# Designing a nanobody against a DUF4387 domain protein

## The starting design

The starting design is a nanobody directed at a DUF4387 domain-containing protein from Pseudomonadota.

Target sequence: MTKLGDVVERIRSKNAGPFWITVDIFCGDLEVFNLVRNTVTIPLVLQLTKVPIEALKRFELEDLMVVKFSFHRQEIQGSRGDRDMHGAQIANLFLELNIKVLV

Starting nanobody: QVQLVESGGGLVQAGGSLRLSCGASGTITNILVLGWYRQASGKQRELVASISIFGIKEYADSVKGRFTISRDNAKNTVYLQMNSLKPEDTAVYYCKAILIQSSRRPSYWGQGTQVTVSS

Modelled complex:
């Protein structure tokens, strides 16, 4: 069993203004960045977080070797009935993601 | 400690083929990614191809359709089949391995093998 958190250098979440939460996946190496960009896809993240597609943005920052996701805070809370979902909770969902299942 | 040893480089005419091999010495249990880089004289080292533990392969645009990466997990060996070689493929080719060891992700480089493609 291979968790995303074991593969990448670091995963961080932070608020981006009052309505957005971002999750940055710092891959650390170009080869790991290529692995992550091909396995941690929008459909996977939609399934993981249960947000509608319009509430999710994905960016690939190759120069930094970062794959970034932005979530609309309202949709996360509304979808789960969770009114206080913190960035640490979202980051933990990514950390525990089983990479073996994706391939 | 891991040592990577490349082989299979040499001189070949344009349009020809070479097969590079990279073997690991020492005990390796958890290779995450194996890859090939190249560095032409006066240029930055660039990723050519990589293959993950899951079999996911990536190629630089400049080599797609011509180069094929493969691995033998039992021998911890990676291969780069280079077909339809061009003079611009001339470079020192380096093998790189990225491992998962507990909470760390060490990487190792080979010493390089010269590939020269004459016109």
């Amino acid at each position: 069993m291979t968790k995303l958190g074991d593969v990448v250098e670091r995963i961080r979440s932070k608020n981006a203004g009052p309505f957005w939460i971002t999750v940055d996946i710092f891959c650390g190496d170009l080869e790991v960045f290529n692995l992550v960009r091909n396995t941690v896809t929008i459909p996977l993240v939609l399934q993981l977080t249960k947000v509608p597609i319009e509430a999710l943005k994905r960016f690939e920052l190759e120069d930094l070797m970062v794959v970034k996701f932005s979530f609309h805070r309202q949709e996360i809370q509304g979808s789960r009935g969770d009114r206080d979902m913190h960035g640490a909770q979202i980051a933990n969902l990514f950390l525990e993601l089983n990479i073996k299942v994706l391939v | 400690q891991v040592q990577l040893v490349e082989s299979g480089g040499g001189l070949v005419q344009a349009g020809g083929s070479l097969r590079l091999s990279c073997g690991a010495s020492g005990t390796i249990t958890n290779i995450l990614v194996l890859g090939w880089y190249r560095q032409a004289s006066g240029k930055q080292r660039e990723l050519v191809a990589s293959i993950s533990i899951f079999g996911i392969k990536e190629y630089a645009d400049s080599v797609k359709g011509r180069f094929t990466i493969s691995r033998d997990n039992a021998k911890n060996t990676v291969y780069l089949q280079m077909n339809s070689l061009k003079p611009e493929d001339t470079a020192v080719y380096y093998c790189k391995a990225i491992l998962i060891q507990s909470s760390r992700r060490p990487s190792y480089w080979g010493q390089g093998t010269q590939v020269t493609v004459s016109s």

All structures and binding effects described here come from computation rather than experiment. Residues are numbered sequentially along each chain, not by an antibody scheme.

The nanobody sits against a target helix and its neighbouring loops. In CDR1, L32 packs on target V7 and L35, and V33 on target E31. In CDR2, F54 covers target L35, I99, K100 and V103, while E58 hydrogen-bonds to target N38. Framework residue Y37 hydrogen-bonds to target E31. From CDR3, K96 forms salt bridges with target D29 and E31, and R105 pairs with that same aspartate.

Each round mutates the working design, the best nanobody so far.

## Round 1: S52V, I53S, F54E and S103G

Predicted binding is stronger, and this set of mutations enters the working design. In CDR2, S52 only grazes target L35, whereas V52 packs on both L35 and V101, plausibly because valine suits these hydrophobic neighbours. S53 gains contact with target L102 and V103, while E54 gives up nearly all of the phenylalanine's packing. CDR3 position 103 stays clear of the target. No single mutation can be credited.

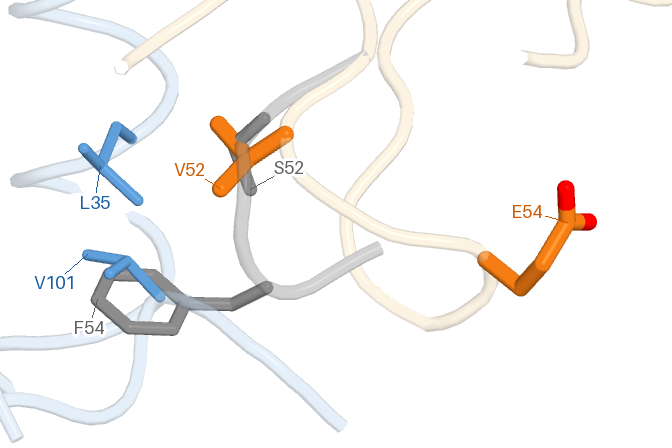
F54E and S52V near target L35 and V101, with the old binder laid onto the new pose; old side chains are gray, new ones orange and target residues blue. The close-ups each come from a single predicted structure, whose polar contacts are dashed; the text counts only contacts that most of the models share.

## Round 2: L32K, E54M, I56P and E58F

This combination is predicted to be harmful and is dropped. The variant has no reliable pose, so explanations rest on the old contacts. Lysine brings a charge to where binder L32 meets hydrophobic target V7 and L35, and phenylalanine cannot reproduce the hydrogen bond from binder E58 to target N38. Proline also constrains the CDR2 backbone.

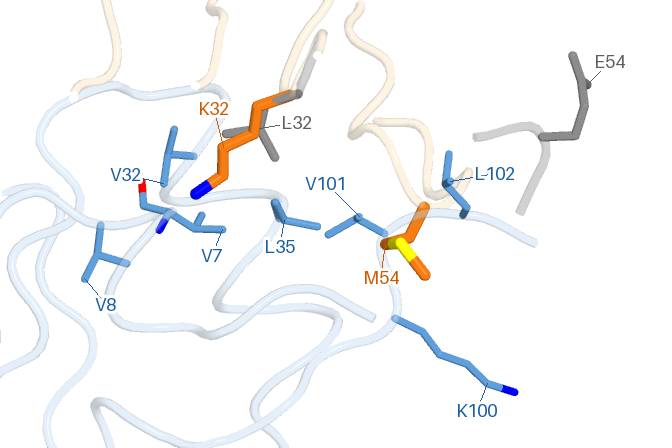
L32K and E54M laid onto the earlier pose, near target residues including V7, L35 and V101.

## Round 3: G55W, E58A, I100H and R105T

Predicted affinity decreases sharply, and the working design stands. Again the variant cannot be placed with confidence. Binder R105 had formed a salt bridge with target D29 and hydrogen bonds to the backbone of target V7 and C27; threonine has neither its charge nor its reach. E58A removes another polar side chain. These losses may matter, but the effects of the mutations cannot be separated.

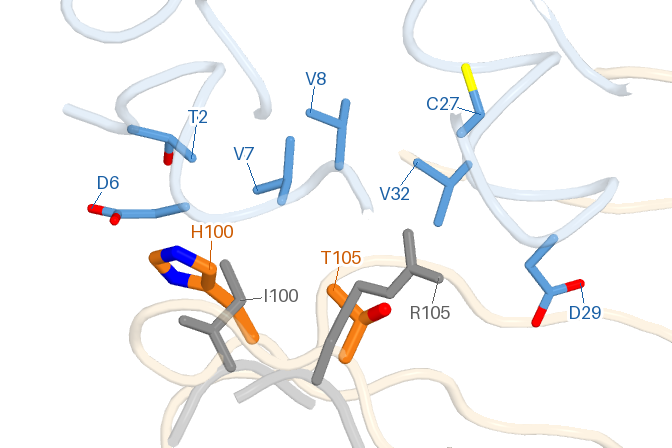
R105T and I100H near target residues including D6, V7, C27 and D29.

## Round 4: V33F

The mutation is predicted to be advantageous and is kept. Both valine and phenylalanine at this CDR1 position pack on target E31, but the pose shifts with the larger ring. Binder N30 and I31 now form backbone-to-backbone hydrogen bonds with target L102, on which I31 also packs. Binder L47 and S50 leave target E31, and V52 leaves target V101. The benefit probably comes from the new seating against the target's C-terminal tail.

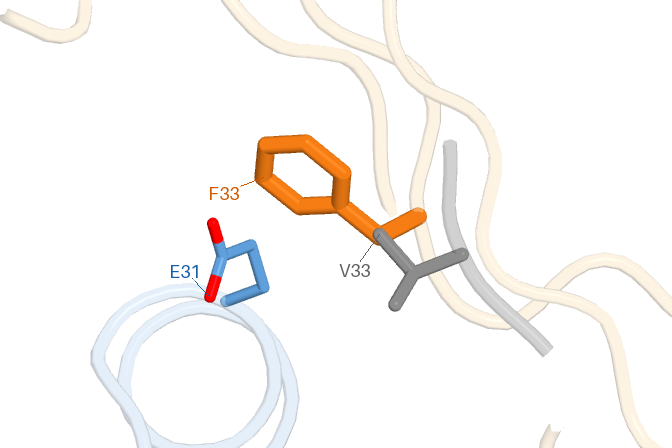
V33F beside target E31.

## Round 5: T29R, F33V, V52N and E58D

Predicted binding is much weaker, so none of these is retained. Binder E58 had a salt bridge with target R37 and a hydrogen bond to N38; aspartate, one carbon shorter, only packs on target N34. N52 still touches target L35 but no longer N38, and R29 merely brushes the tail. With position 33 back to valine and the other mutations in place, binder L34, I51 and S53 lose contacts with target L102.

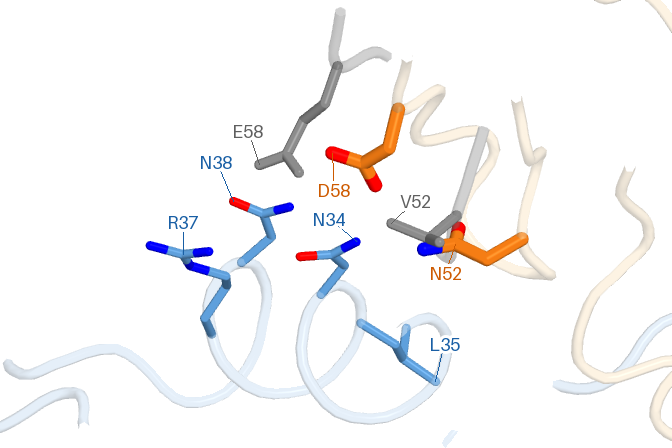
V52N and E58D near target N34, L35, R37 and N38.

## Round 6: P106K

Predicted affinity increases, and K106 joins the working design. Neither residue at this CDR3 position contacts the target steadily. Neighbouring R105 gains a hydrogen bond to the backbone of target C27 and packing on target V32, although binder N30 and S53 lose backbone bonds to target L102. Removing proline may free the loop to position its arginine better.

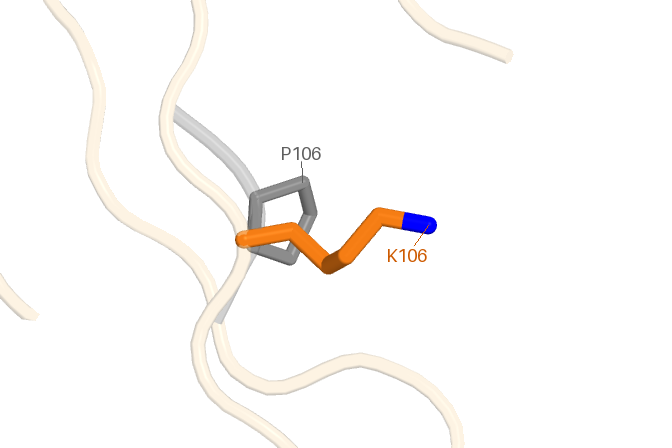
P106K, with no target residue close enough to show.

## Round 7: F33I and V52N

The pair is predicted to be severely damaging and is discarded. Binder I33 still packs on target E31, but N52 loses the valine's hold on target N34 and L35. The pose shifts, separating binder I31 from target L102 and binder L32 from target L35. A regained salt bridge between binder K96 and target D29 apparently does not compensate.

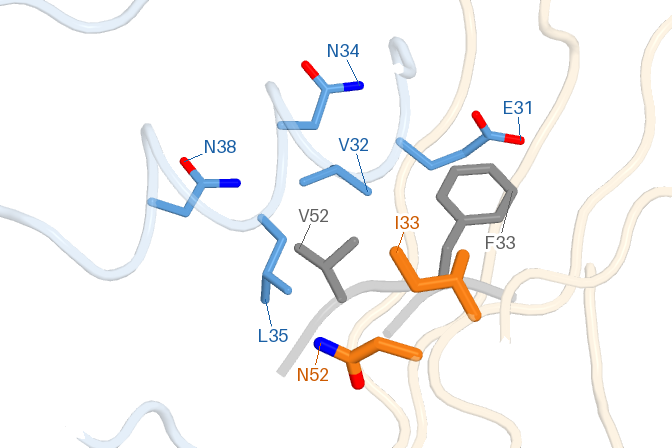
V52N and F33I near target residues including E31, N34 and L35.

## Round 8: R105H

Predicted binding is weaker, so arginine stays. Histidine keeps the hydrogen bond to the backbone of target V7 but loses the bond to C27, the salt bridge with D29 and the packing on V7 and V32. Being shorter and mostly uncharged, it probably cannot span this site as arginine does.

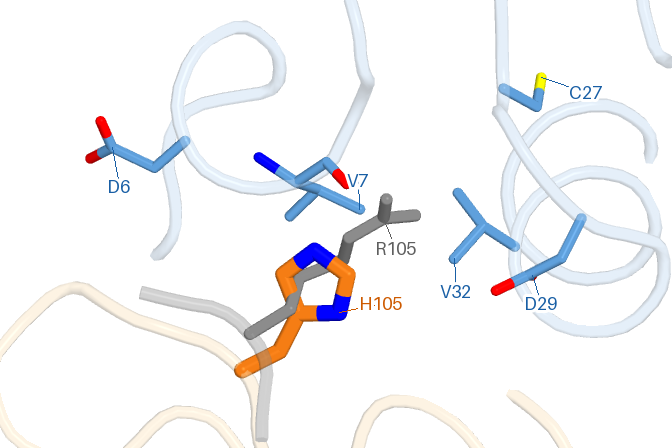
R105H near target D6, V7, C27, D29 and V32.

## Round 9: K57I and R104P

Together these are predicted to be helpful, and both are carried forward. Neither position, in CDR2 and CDR3 respectively, touches the target steadily before or after, and binder R105 loses its packing on target V7. The contacts do not explain the gain.

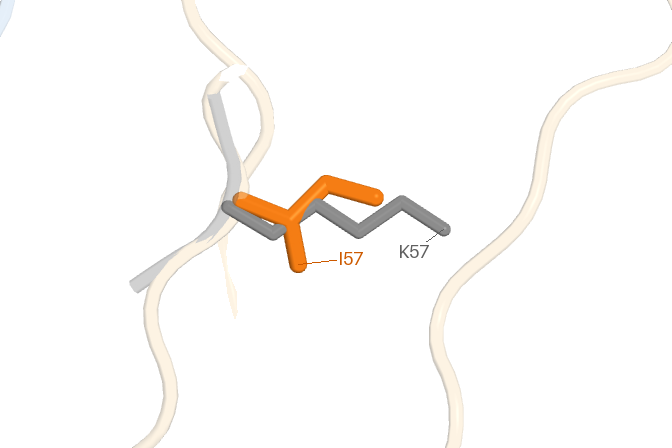
K57I, with no target residue nearby.

## Round 10: I31P, F33Y, L34S and V52T

Predicted affinity decreases steeply, and the set is rejected. No dependable pose emerges. Binder I31 had bonded to target L102 through its backbone, and proline restricts that backbone and removes its amide hydrogen. Serine and threonine bring hydroxyl groups to where binder L34 and V52 packed on target L102 and L35. Any of these changes could contribute, as could the added hydroxyl of F33Y.

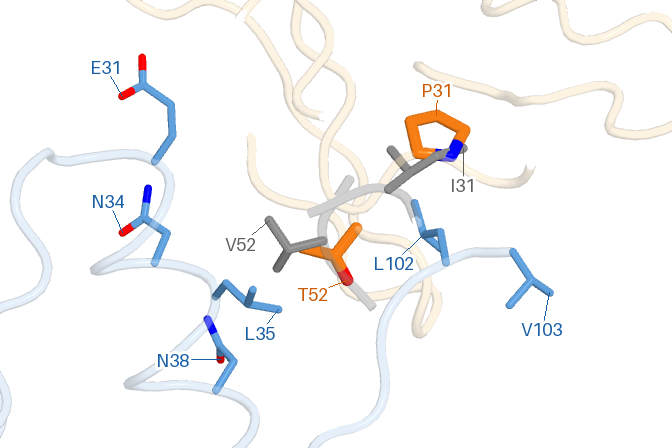
V52T and I31P laid onto the earlier pose, near target residues including L35, N38 and L102.

## Round 11: G55L

This mutation is predicted to be harmful, and glycine remains. Position 55 has no steady target contact in either form, yet binder S53 and E58 lose hydrogen bonds to target K100 and N38, and binder L34 leaves target L102. Glycine may permit a CDR2 turn that leucine strains.

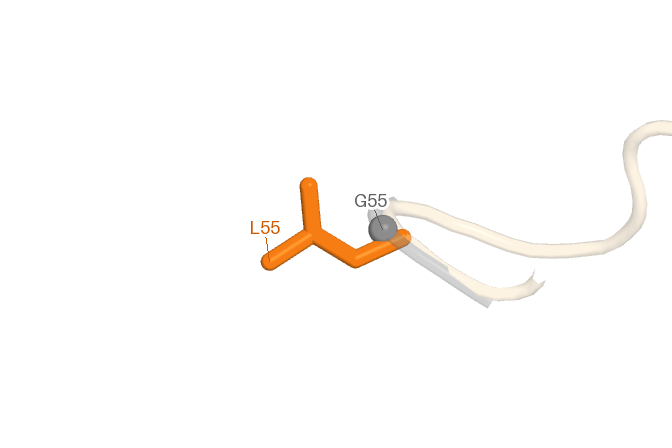
G55L, with no target residue close enough to show.

## Round 12: V52N

On its own, V52N makes predicted binding far weaker, and valine is retained. The asparagine leaves target L35 and only skims L102. As the pose shifts, binder I31 loses target L102 and binder L32 loses target V7, while binder K96 and I98 pick up target D29. A polar amide seems a poor partner for the helix's leucine, which could also account for much of the loss in rounds 5 and 7.

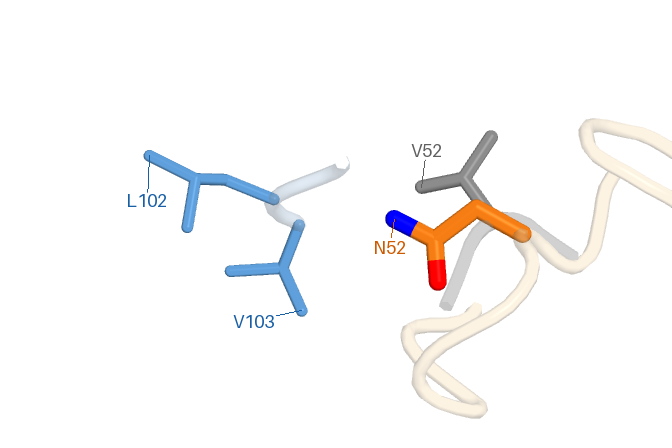
V52N near target L102 and V103, with the old binder laid onto the new pose.

## Round 13: S102G

The change is predicted to be tolerated, without clear benefit, and is not adopted. This CDR3 position has no steady target contact either way. A new hydrogen bond from binder N30 to target T2 appears to count for little.

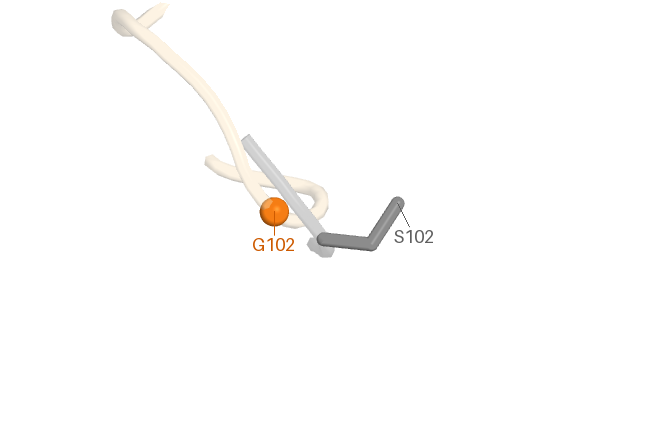
S102G, with no target residue nearby.

## Round 14: S107T

Predicted affinity decreases greatly, so serine stays. Neither side chain at this CDR3 position engages the target, but binder L34, V52 and E58 lose contacts with target L102, L35 and N38, respectively. The contacts do not reveal why an added methyl group acts at such a distance.

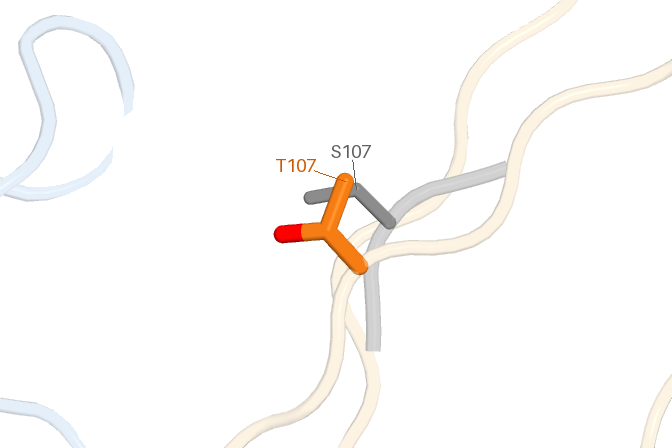
S107T, with no target residue close enough to show.

## Round 15: L34I and V52N

These mutations are predicted to be highly damaging and are set aside. Binder I34 no longer packs on target L102, nor N52 on target L35. The pose shifts and binder I31 releases the tail, while binder Q101 gains a backbone bond to target D6. Because V52N alone causes a similar disruption, the role of L34I is uncertain.

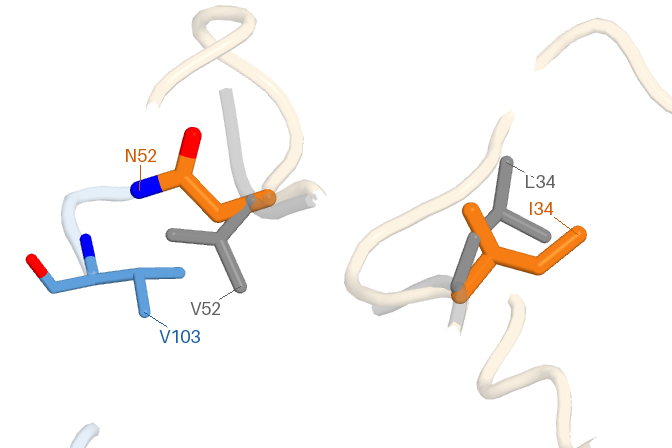
V52N and L34I near target V103, with the old binder laid onto the new pose.

## Round 16: I31W

Predicted binding is weaker with tryptophan, and isoleucine is kept. Binder W31 preserves both the backbone bond and the packing with target L102. The bulky ring may fit less comfortably, but the contacts show no clear cause.

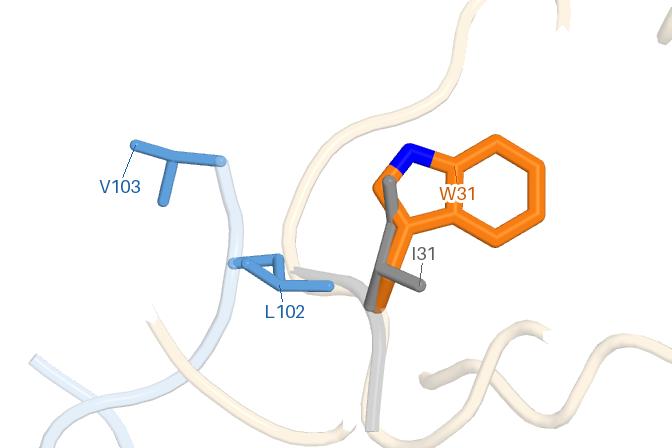
I31W beside target L102 and V103.

## Round 17: I51L

The swap is predicted to be harmless but offers no clear gain, so the working design is unchanged. Both isomers pack on target L102, suggesting that this CDR2 position accepts either branching pattern.

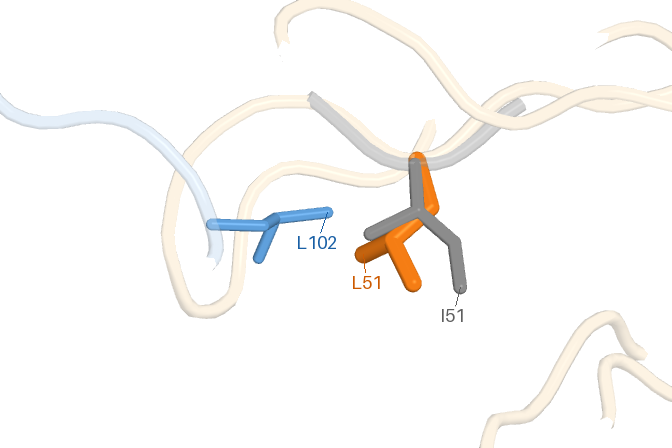
I51L beside target L102.

## The final design

The best design is the one reached in round 9, carrying V33F, S52V, I53S, F54E, K57I, S103G, R104P and P106K. Its predicted binding is far stronger than that of the starting nanobody, and its interface is modelled with confidence.

Final nanobody: QVQLVESGGGLVQAGGSLRLSCGASGTITNILFLGWYRQASGKQRELVASIVSEGIIEYADSVKGRFTISRDNAKNTVYLQMNSLKPEDTAVYYCKAILIQSGPRKSYWGQGTQVTVSS

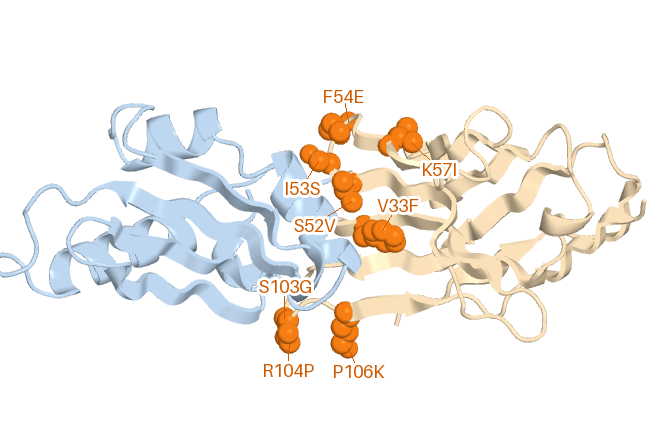
The final complex, with the target pale blue, the binder pale orange and side chains that differ from the start shown as orange spheres.

## What this target wants from a binder

Along the target helix, the predictions favor hydrophobic packing flanked by polar partners. Binder V52 and L32 cover target L35. Binder F33 lies against target E31, which also receives a hydrogen bond from Y37 and a salt bridge from K96. The long acidic side chain of binder E58 reaches target R37 and N38.

At the target's tail, the favored pose surrounds L102 with aliphatic side chains from binder I31, L34 and I51, and pairs its backbone with that of binder N30 and I31. At target V7, C27 and D29, the predictions favor arginine at binder position 105, combining reach, positive charge and hydrogen bonding.

Above all, the predictions argue against asparagine at binder position 52, and also against histidine at 105 and tryptophan at 31. They favor keeping binder G55 and S107 as well, since even residues that do not touch the target can influence how the nanobody sits.